# Tuning a minibinder against a fumarate reductase membrane anchor

The starting design is a 92-residue minibinder that lays two helices and their connecting loop against a bacterial target, the membrane anchor subunit of 8-methylmenaquinol:fumarate reductase. All structures and binding effects described here are predicted by computation, and none is measured.

Target sequence: MNYGYFPGCSQTSSAKEYDLSLRKVFEKLGFGLEELCDWSCCGATSAHATNHKLSNALALRNIVLAGKQGIKNMVAPCAACYNRLITSQHEISMHPERKNETEELLSEKIPADVKVINVLELFFKIGLAKISENRKRDLNGIKAACYYGCLLVRPMNINNFDDAEQPTSMEMIAEAAGATTIDWNYKLECCGAAHSIVRKDIVLNLSKKIIDDAVLNGANVIITACPMCHTNLDMRQRAMKRKYPEHLMIPVLYITELVGLAMGMNVKDLGIDLHYVNFNYDEYIAEKLIA

Starting binder sequence: NHHRRRESLNQLIRYLLKEIEDIGQLLQLLDDDEDDIPFREMYLHQYEHIKKRIRSFAAEAGTDASEELEEAYERYFKDAYRRLRRYHRHHQ

On binder helix 1, L12, Y15 and L16 gather around target L58, while R5 and S8 meet the stretch around target L105. Acidic residues in the loop and early helix 2 pair with target K200, R238 and R242. Farther along, binder F39 rests against target I197, binder H45, Q46 and H49 surround target C9, and binder R53 lies by target D38 and R61.

## Trial 1: L12V and E19D

Q: What happens when L12V and E19D shorten two side chains on helix 1?

A: The result is a large predicted loss. Beforehand, binder L12 leans on target L58, and binder E19 grazes target G43 and S46. Afterward, the binder cannot be placed reliably, so no new contacts explain the drop. The starting design stays.

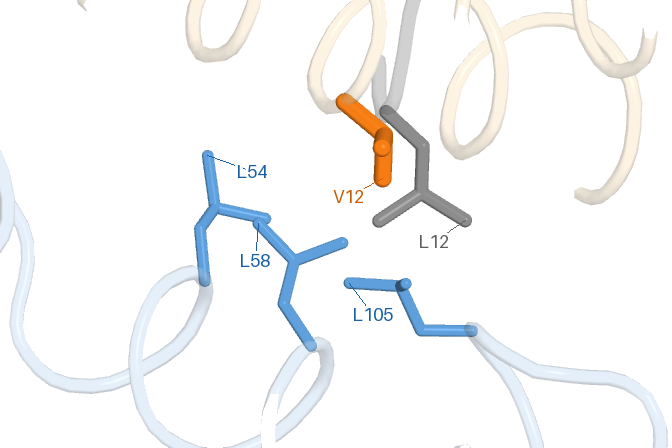
L12V near target L54, L58 and L105, with the old side chain gray, the new one orange and target residues blue. Dashes in these pictures mark polar contacts in a single prediction; the description keeps to bonds found in a majority of the models.

## Trial 2: Q11N and H45L

Q: How does the design respond to Q11N and H45L?

A: It ranks lower, and both changes are dropped. On helix 2, L45 keeps histidine's contacts with target C9, T12 and S13 but cannot hydrogen-bond to T12. Binder position 11 only skims the target before and after. Neither change can be singled out as the cause.

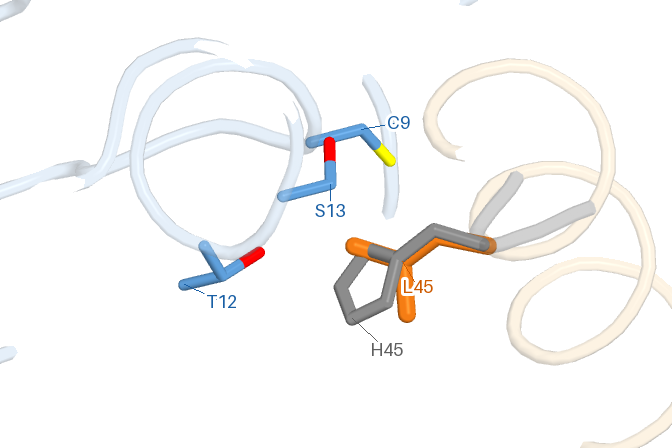
H45L beside target C9, T12 and S13.

## Trial 3: S8N and H45F

Q: What comes of pairing S8N with H45F?

A: Predicted affinity holds about level. Binder N8 stays against target L105 and adds a hydrogen bond to the backbone of E104. Binder F45 gives up the bond to target T12 but reaches W39, while binder H49 loses target C9. These effects may cancel, or each may be small. Neither change is kept.

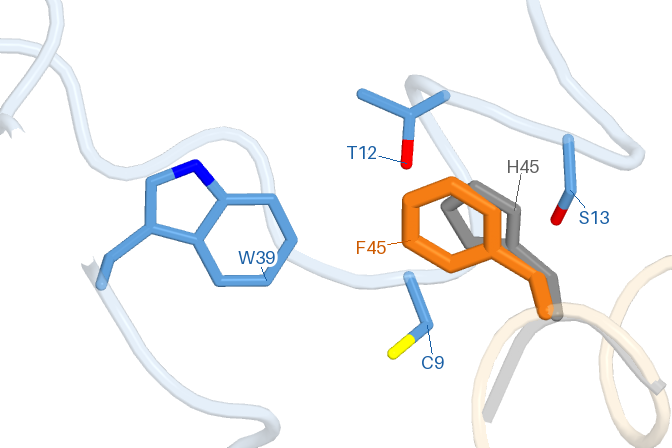
H45F with target C9, T12, S13 and W39.

## Trial 4: S8N and L30M

Q: How does S8N fare alongside L30M?

A: The pair is predicted to strengthen binding. Asparagine reaches farther than serine, and binder N8 again bonds to the backbone of target E104, a residue that binder R4 now also touches. In the loop, M30 covers target I197 as leucine did, perhaps with a more flexible fit. The credit belongs to the pair, and both enter the best design so far.

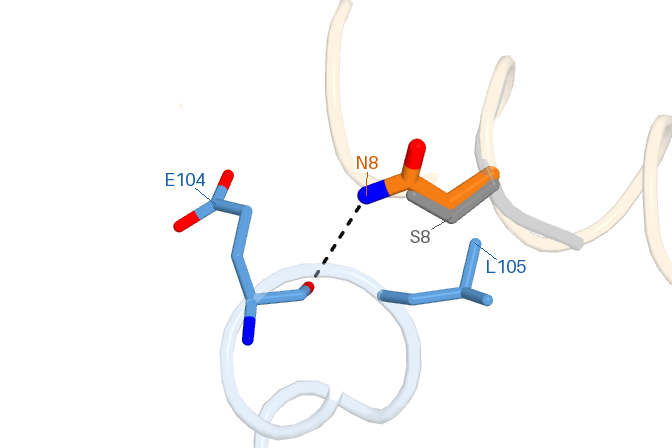
S8N next to target E104 and L105.

## Trial 5: F39W and R53K

Q: What do F39W and R53K do on helix 2?

A: Predicted affinity decreases, so neither is retained. Binder W39 keeps phenylalanine's contacts with target S196, I197 and T231 and adds A193, M228 and N232. Binder K53, like arginine, pairs with target D38 while sitting near the positive R61. Binder D36 stops packing against target K200. The larger ring may crowd its site, and extra contacts need not mean a better fit.

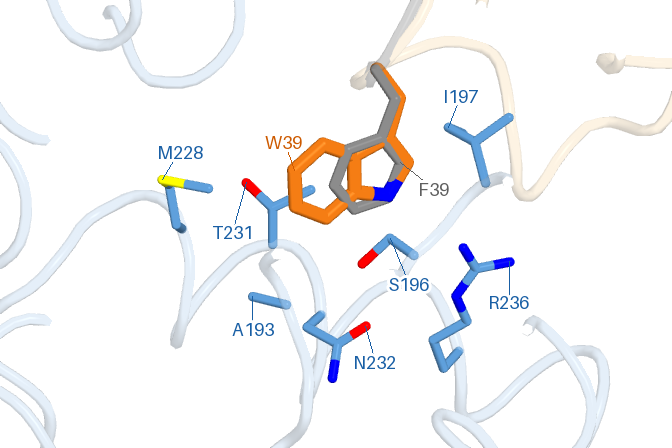
F39W among target A193, S196, I197, M228, T231 and N232.

## Trial 6: L12Y and E34D

Q: Where do L12Y and E34D leave the design?

A: It ranks far lower, and both are discarded. Binder Y12 leaves target L58 and L105 for A57 and L106, hydrogen-bonding to the A57 backbone. Binder F57 also loses target L58. The shorter D34 keeps its salt bridge to target R238 but no longer lies against it. Uncovering the hydrophobic L58 is a plausible cost, though either change could contribute.

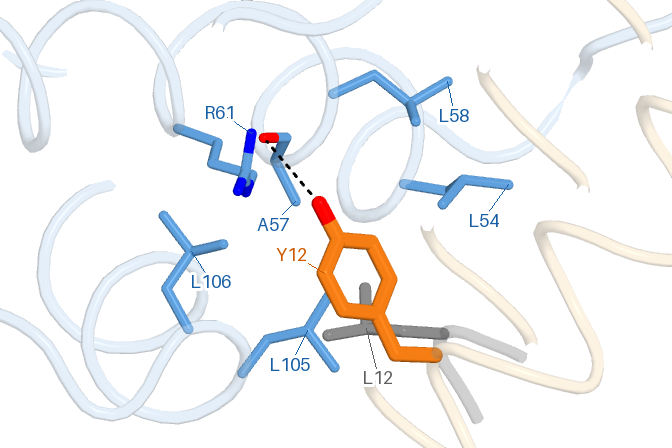
L12Y near target A57, L58, L105 and L106.

## Trial 7: N8I and E19Q

Q: What follows from N8I and E19Q?

A: They are predicted to weaken binding. Binder I8 still touches target L105, but its hydrocarbon side chain cannot bond to the E104 backbone. Binder position 19 loses its charge and brushes target H48 instead of G43 and S46. The missing bond or charge may outweigh a new salt bridge from binder K52 to target D38. N8 and E19 stay.

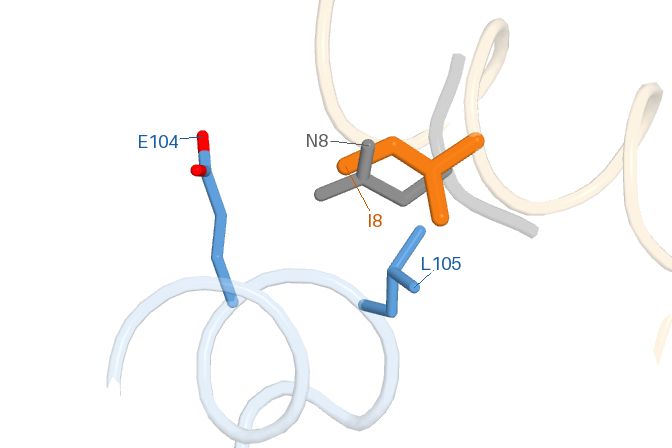
N8I beside target E104 and L105.

## Trial 8: R5K and H45A

Q: What is the effect of R5K with H45A?

A: The ranking is essentially unchanged. Binder K5 keeps contact with target S107 but loses arginine's hydrogen bonds to the L105 and L106 backbone. Binder A45 hardly reaches the target loop that histidine covered. Those interactions seem less important than they look, so the lost T12 bond alone probably does not explain trial 2. Neither change is adopted.

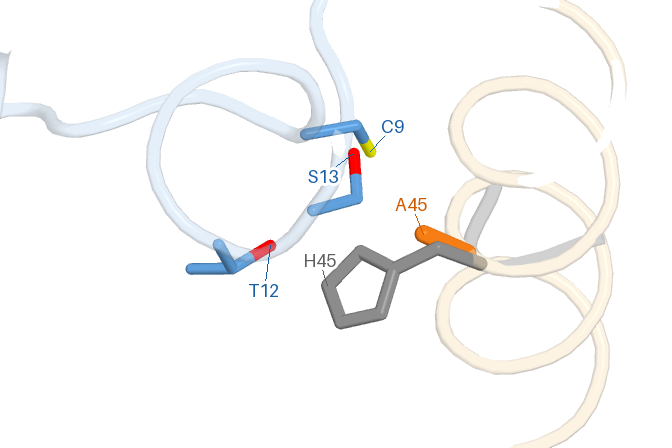
H45A with target C9, T12 and S13.

## Trial 9: E34Y and D35F

Q: What happens when E34Y and D35F swap acids for aromatic rings?

A: There is a predicted loss. Both rings lie against target R238, but the salt bridges from binder positions 34 and 35 to target R238 and R242 vanish. Binder D33 also loses its bridges to target K200 and R242. This positive patch appears to prefer opposite charges to bulk, and the acids remain.

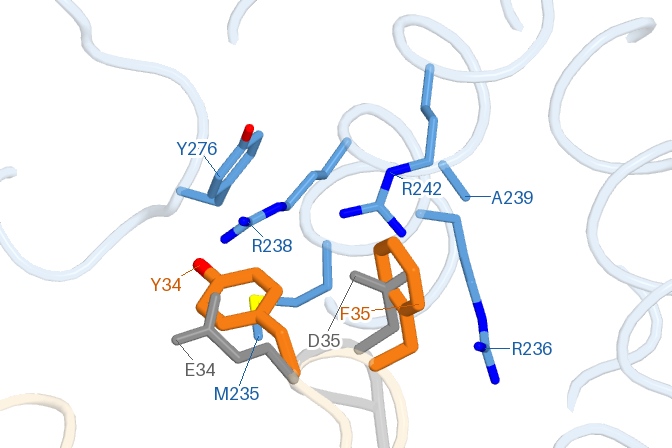
D35F and E34Y near target M235, R238, A239 and R242.

## Trial 10: L16Q and R53L

Q: How do L16Q and R53L affect the design?

A: Predicted affinity increases. Binder L53 gives up the salt bridge to target D38, yet still touches R61 without bringing a like charge beside it. Relief of that repulsion may help, and the lysine of trial 5 offers no such relief. Binder Q16 keeps leucine's contact with target L58, and binder D22 settles against target H48. Both changes carry forward, their separate shares unknown.

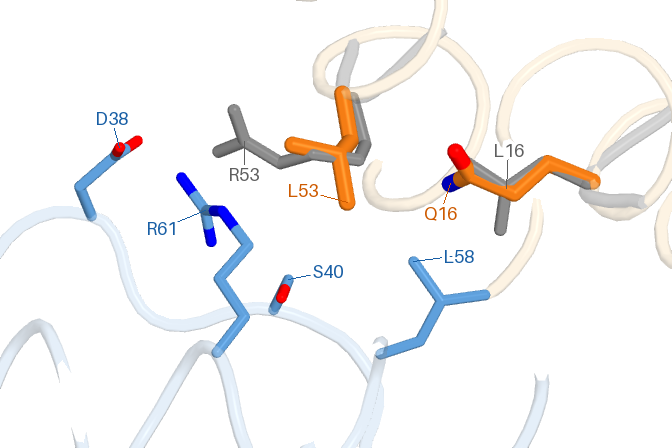
R53L and L16Q with target D38, S40, L58 and R61.

## Trial 11: R5K and L53Y

Q: What results from combining R5K and L53Y?

A: Predicted affinity decreases sharply, and neither is kept. Binder Y53 extends beyond leucine's contact with target R61 to D38, W39 and S40, forming new hydrogen bonds. Binder K5 loses arginine's hydrogen bonds and only grazes target S107. Since R5K is tolerated in trial 8, albeit in another context, suspicion falls on tyrosine's bulk, although its contacts show no obvious fault.

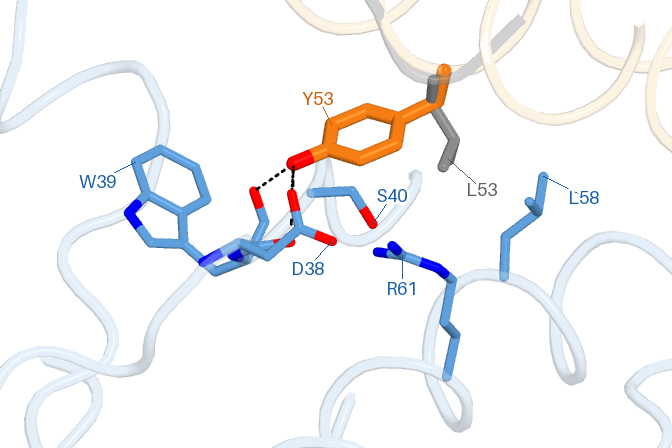
L53Y among target D38, W39, S40 and R61.

## Trial 12: Y15N and Q16V

Q: How does helix 1 take Y15N and Q16V?

A: These changes are predicted to weaken binding greatly. Binder Y15 spans target N51, L54, S55 and L58, whereas N15 retains only L54. Binder V16 scarcely reaches target L58, and binder L12 and F57 lose it too. The shorter side chains seem to loosen the whole hydrophobic cluster, and both are rejected.

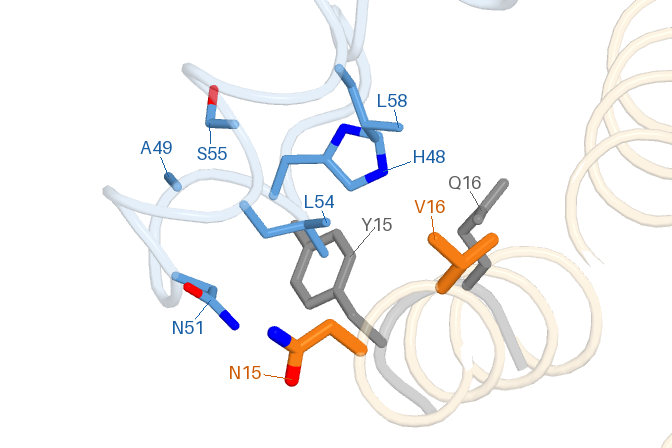
Y15N and Q16V beside target N51, L54, S55 and L58.

## Trial 13: L12F and Y15D

Q: What do L12F and Y15D bring?

A: They bring a large predicted loss and are set aside. Binder F12 holds target L58 and adds L54, A57 and L105. Binder D15 keeps only target L54 and places a charge against that nonpolar side chain. Together with trial 12, this suggests that tyrosine's broad ring matters, though neither trial isolates it.

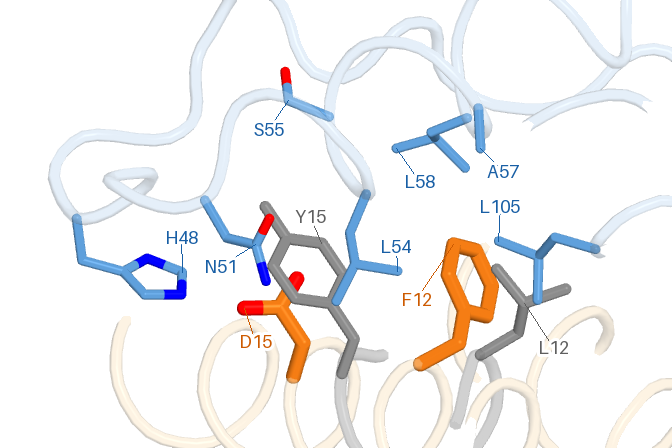
Y15D and L12F near target N51, L54, S55, A57, L58 and L105.

## Trial 14: N8S and M30L

Q: What happens when N8S and M30L restore two starting residues?

A: The variant ranks lower than the best design so far. Binder S8 lacks the backbone bond to target E104, and binder R4 loses its contact there. Binder position 30 touches target I197 either way. This mirrors trial 4, and N8 and M30 remain.

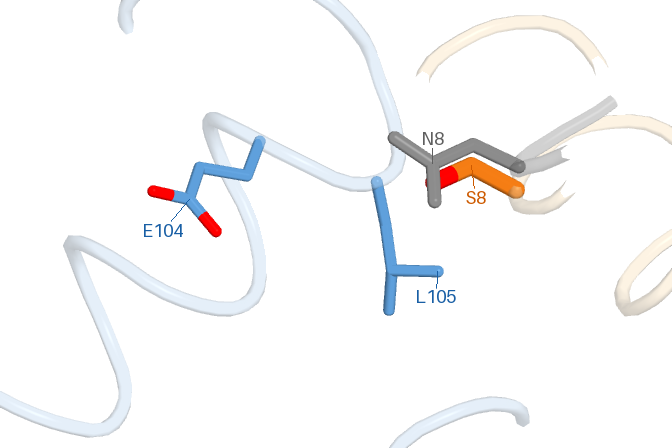
N8S next to target E104 and L105.

## Trial 15: R5H and E19Q

Q: How do R5H and E19Q fare together?

A: Predicted affinity decreases, and both are dropped. Binder H5 still bonds to target S107 but not to the L105 and L106 backbone, a loss tolerated in trial 8. Binder Q19 skims target L58 and no longer G43 or S46. Every trial replacing E19 ranks lower, so its side chain may matter, but it never changes alone and its faint contacts offer no explanation.

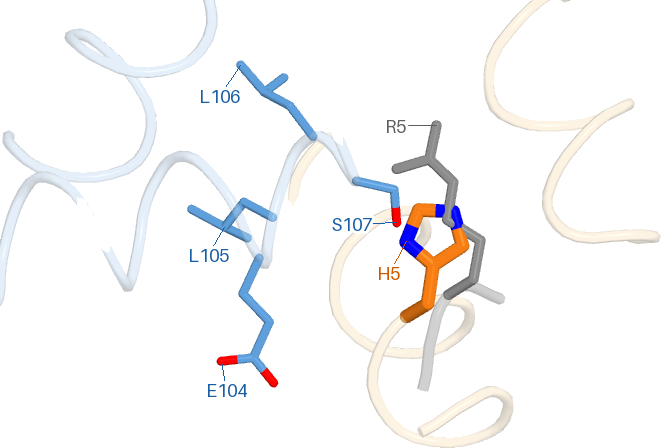
R5H with target E104, L105, L106 and S107.

## Trial 16: H49N and S56K

Q: Where do H49N and S56K take the design?

A: The outcome is a predicted gain. Binder N49 keeps target C9, trades W39 for S40 and C41, and hydrogen-bonds to the C41 backbone. Binder S56 has no lasting contact, whereas the longer K56 forms a salt bridge with target D38, the partner given up in trial 10. Either interaction could account for the gain, and both changes join the best design so far.

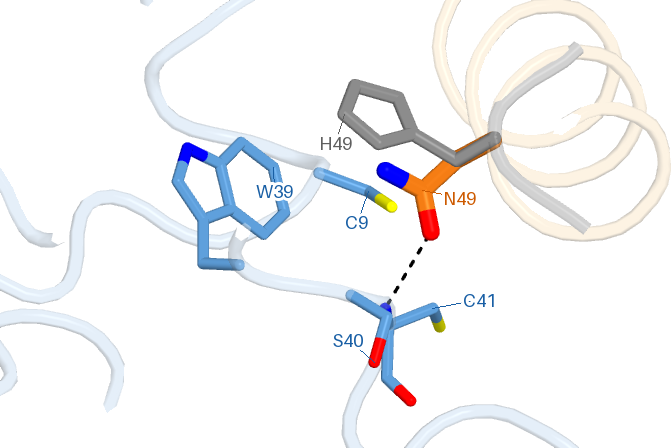
H49N among target C9, W39, S40 and C41.

## Trial 17: K18E and K52R

Q: What is the effect of K18E and K52R?

A: Predicted binding stays about the same. Neither original lysine engages the target steadily. Binder E18 now brushes target H48 and T50, and binder R52 pairs with target D38. Meanwhile, binder K56 comes near the positive target R61, and binder E34 loses packing against target R238. Another partner for D38 may add little, and neither change is kept.

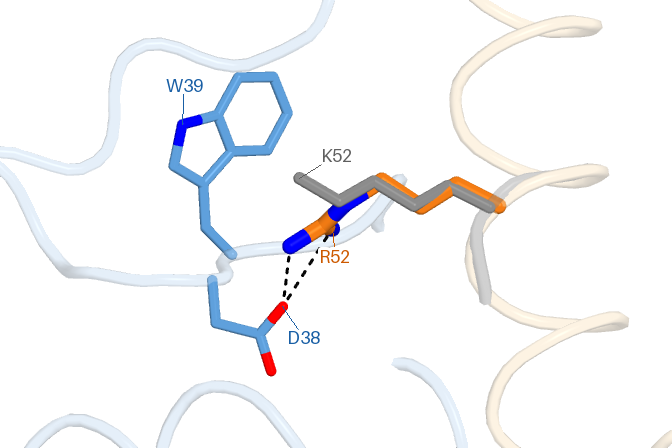
K52R beside target D38 and W39.

## The final design

The best design overall carries S8N, L16Q, L30M, H49N, R53L and S56K. It ranks far higher than the start, and its interface is predicted with confidence.

Final binder sequence: NHHRRRENLNQLIRYQLKEIEDIGQLLQLMDDDEDDIPFREMYLHQYENIKKLIRKFAAEAGTDASEELEEAYERYFKDAYRRLRRYHRHHQ

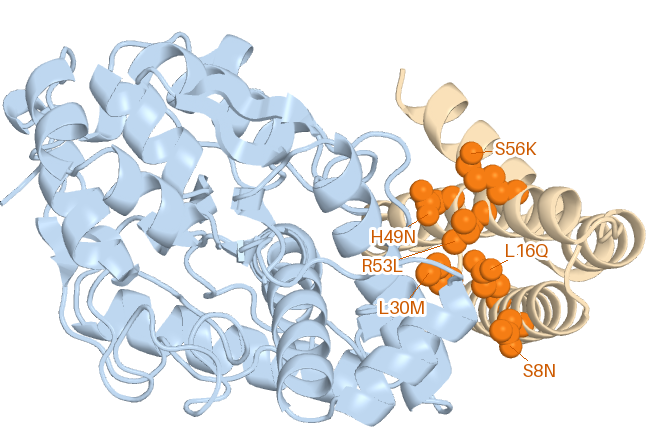
The final complex, with the target pale blue, the binder pale orange and side chains that differ from the start as orange spheres.

## What this target wants from a binder

Because the changes come in pairs, preferences at single positions are inferences. On helix 1, the predictions favor leucine at 12 and tyrosine at 15 covering target L58, with glutamate retained at 19. They also favor asparagine at 8, bonding to the target backbone, together with methionine at 30 against target I197.

Around the loop and along helix 2, they favor acids facing target K200, R238 and R242, phenylalanine at 39, and a small amide at 49 that reaches the backbone of target C41. A medium, uncharged side chain at 53 suits target R61, while lysine at 56 supplies the charge for target D38. Binder positions 5 and 45 appear more forgiving, though not of every replacement.

The predictions disfavor uncovering target L58, replacing the acids at binder positions 34 and 35 with rings, and adding bulk at 12, 39 or 53 merely to make more contacts.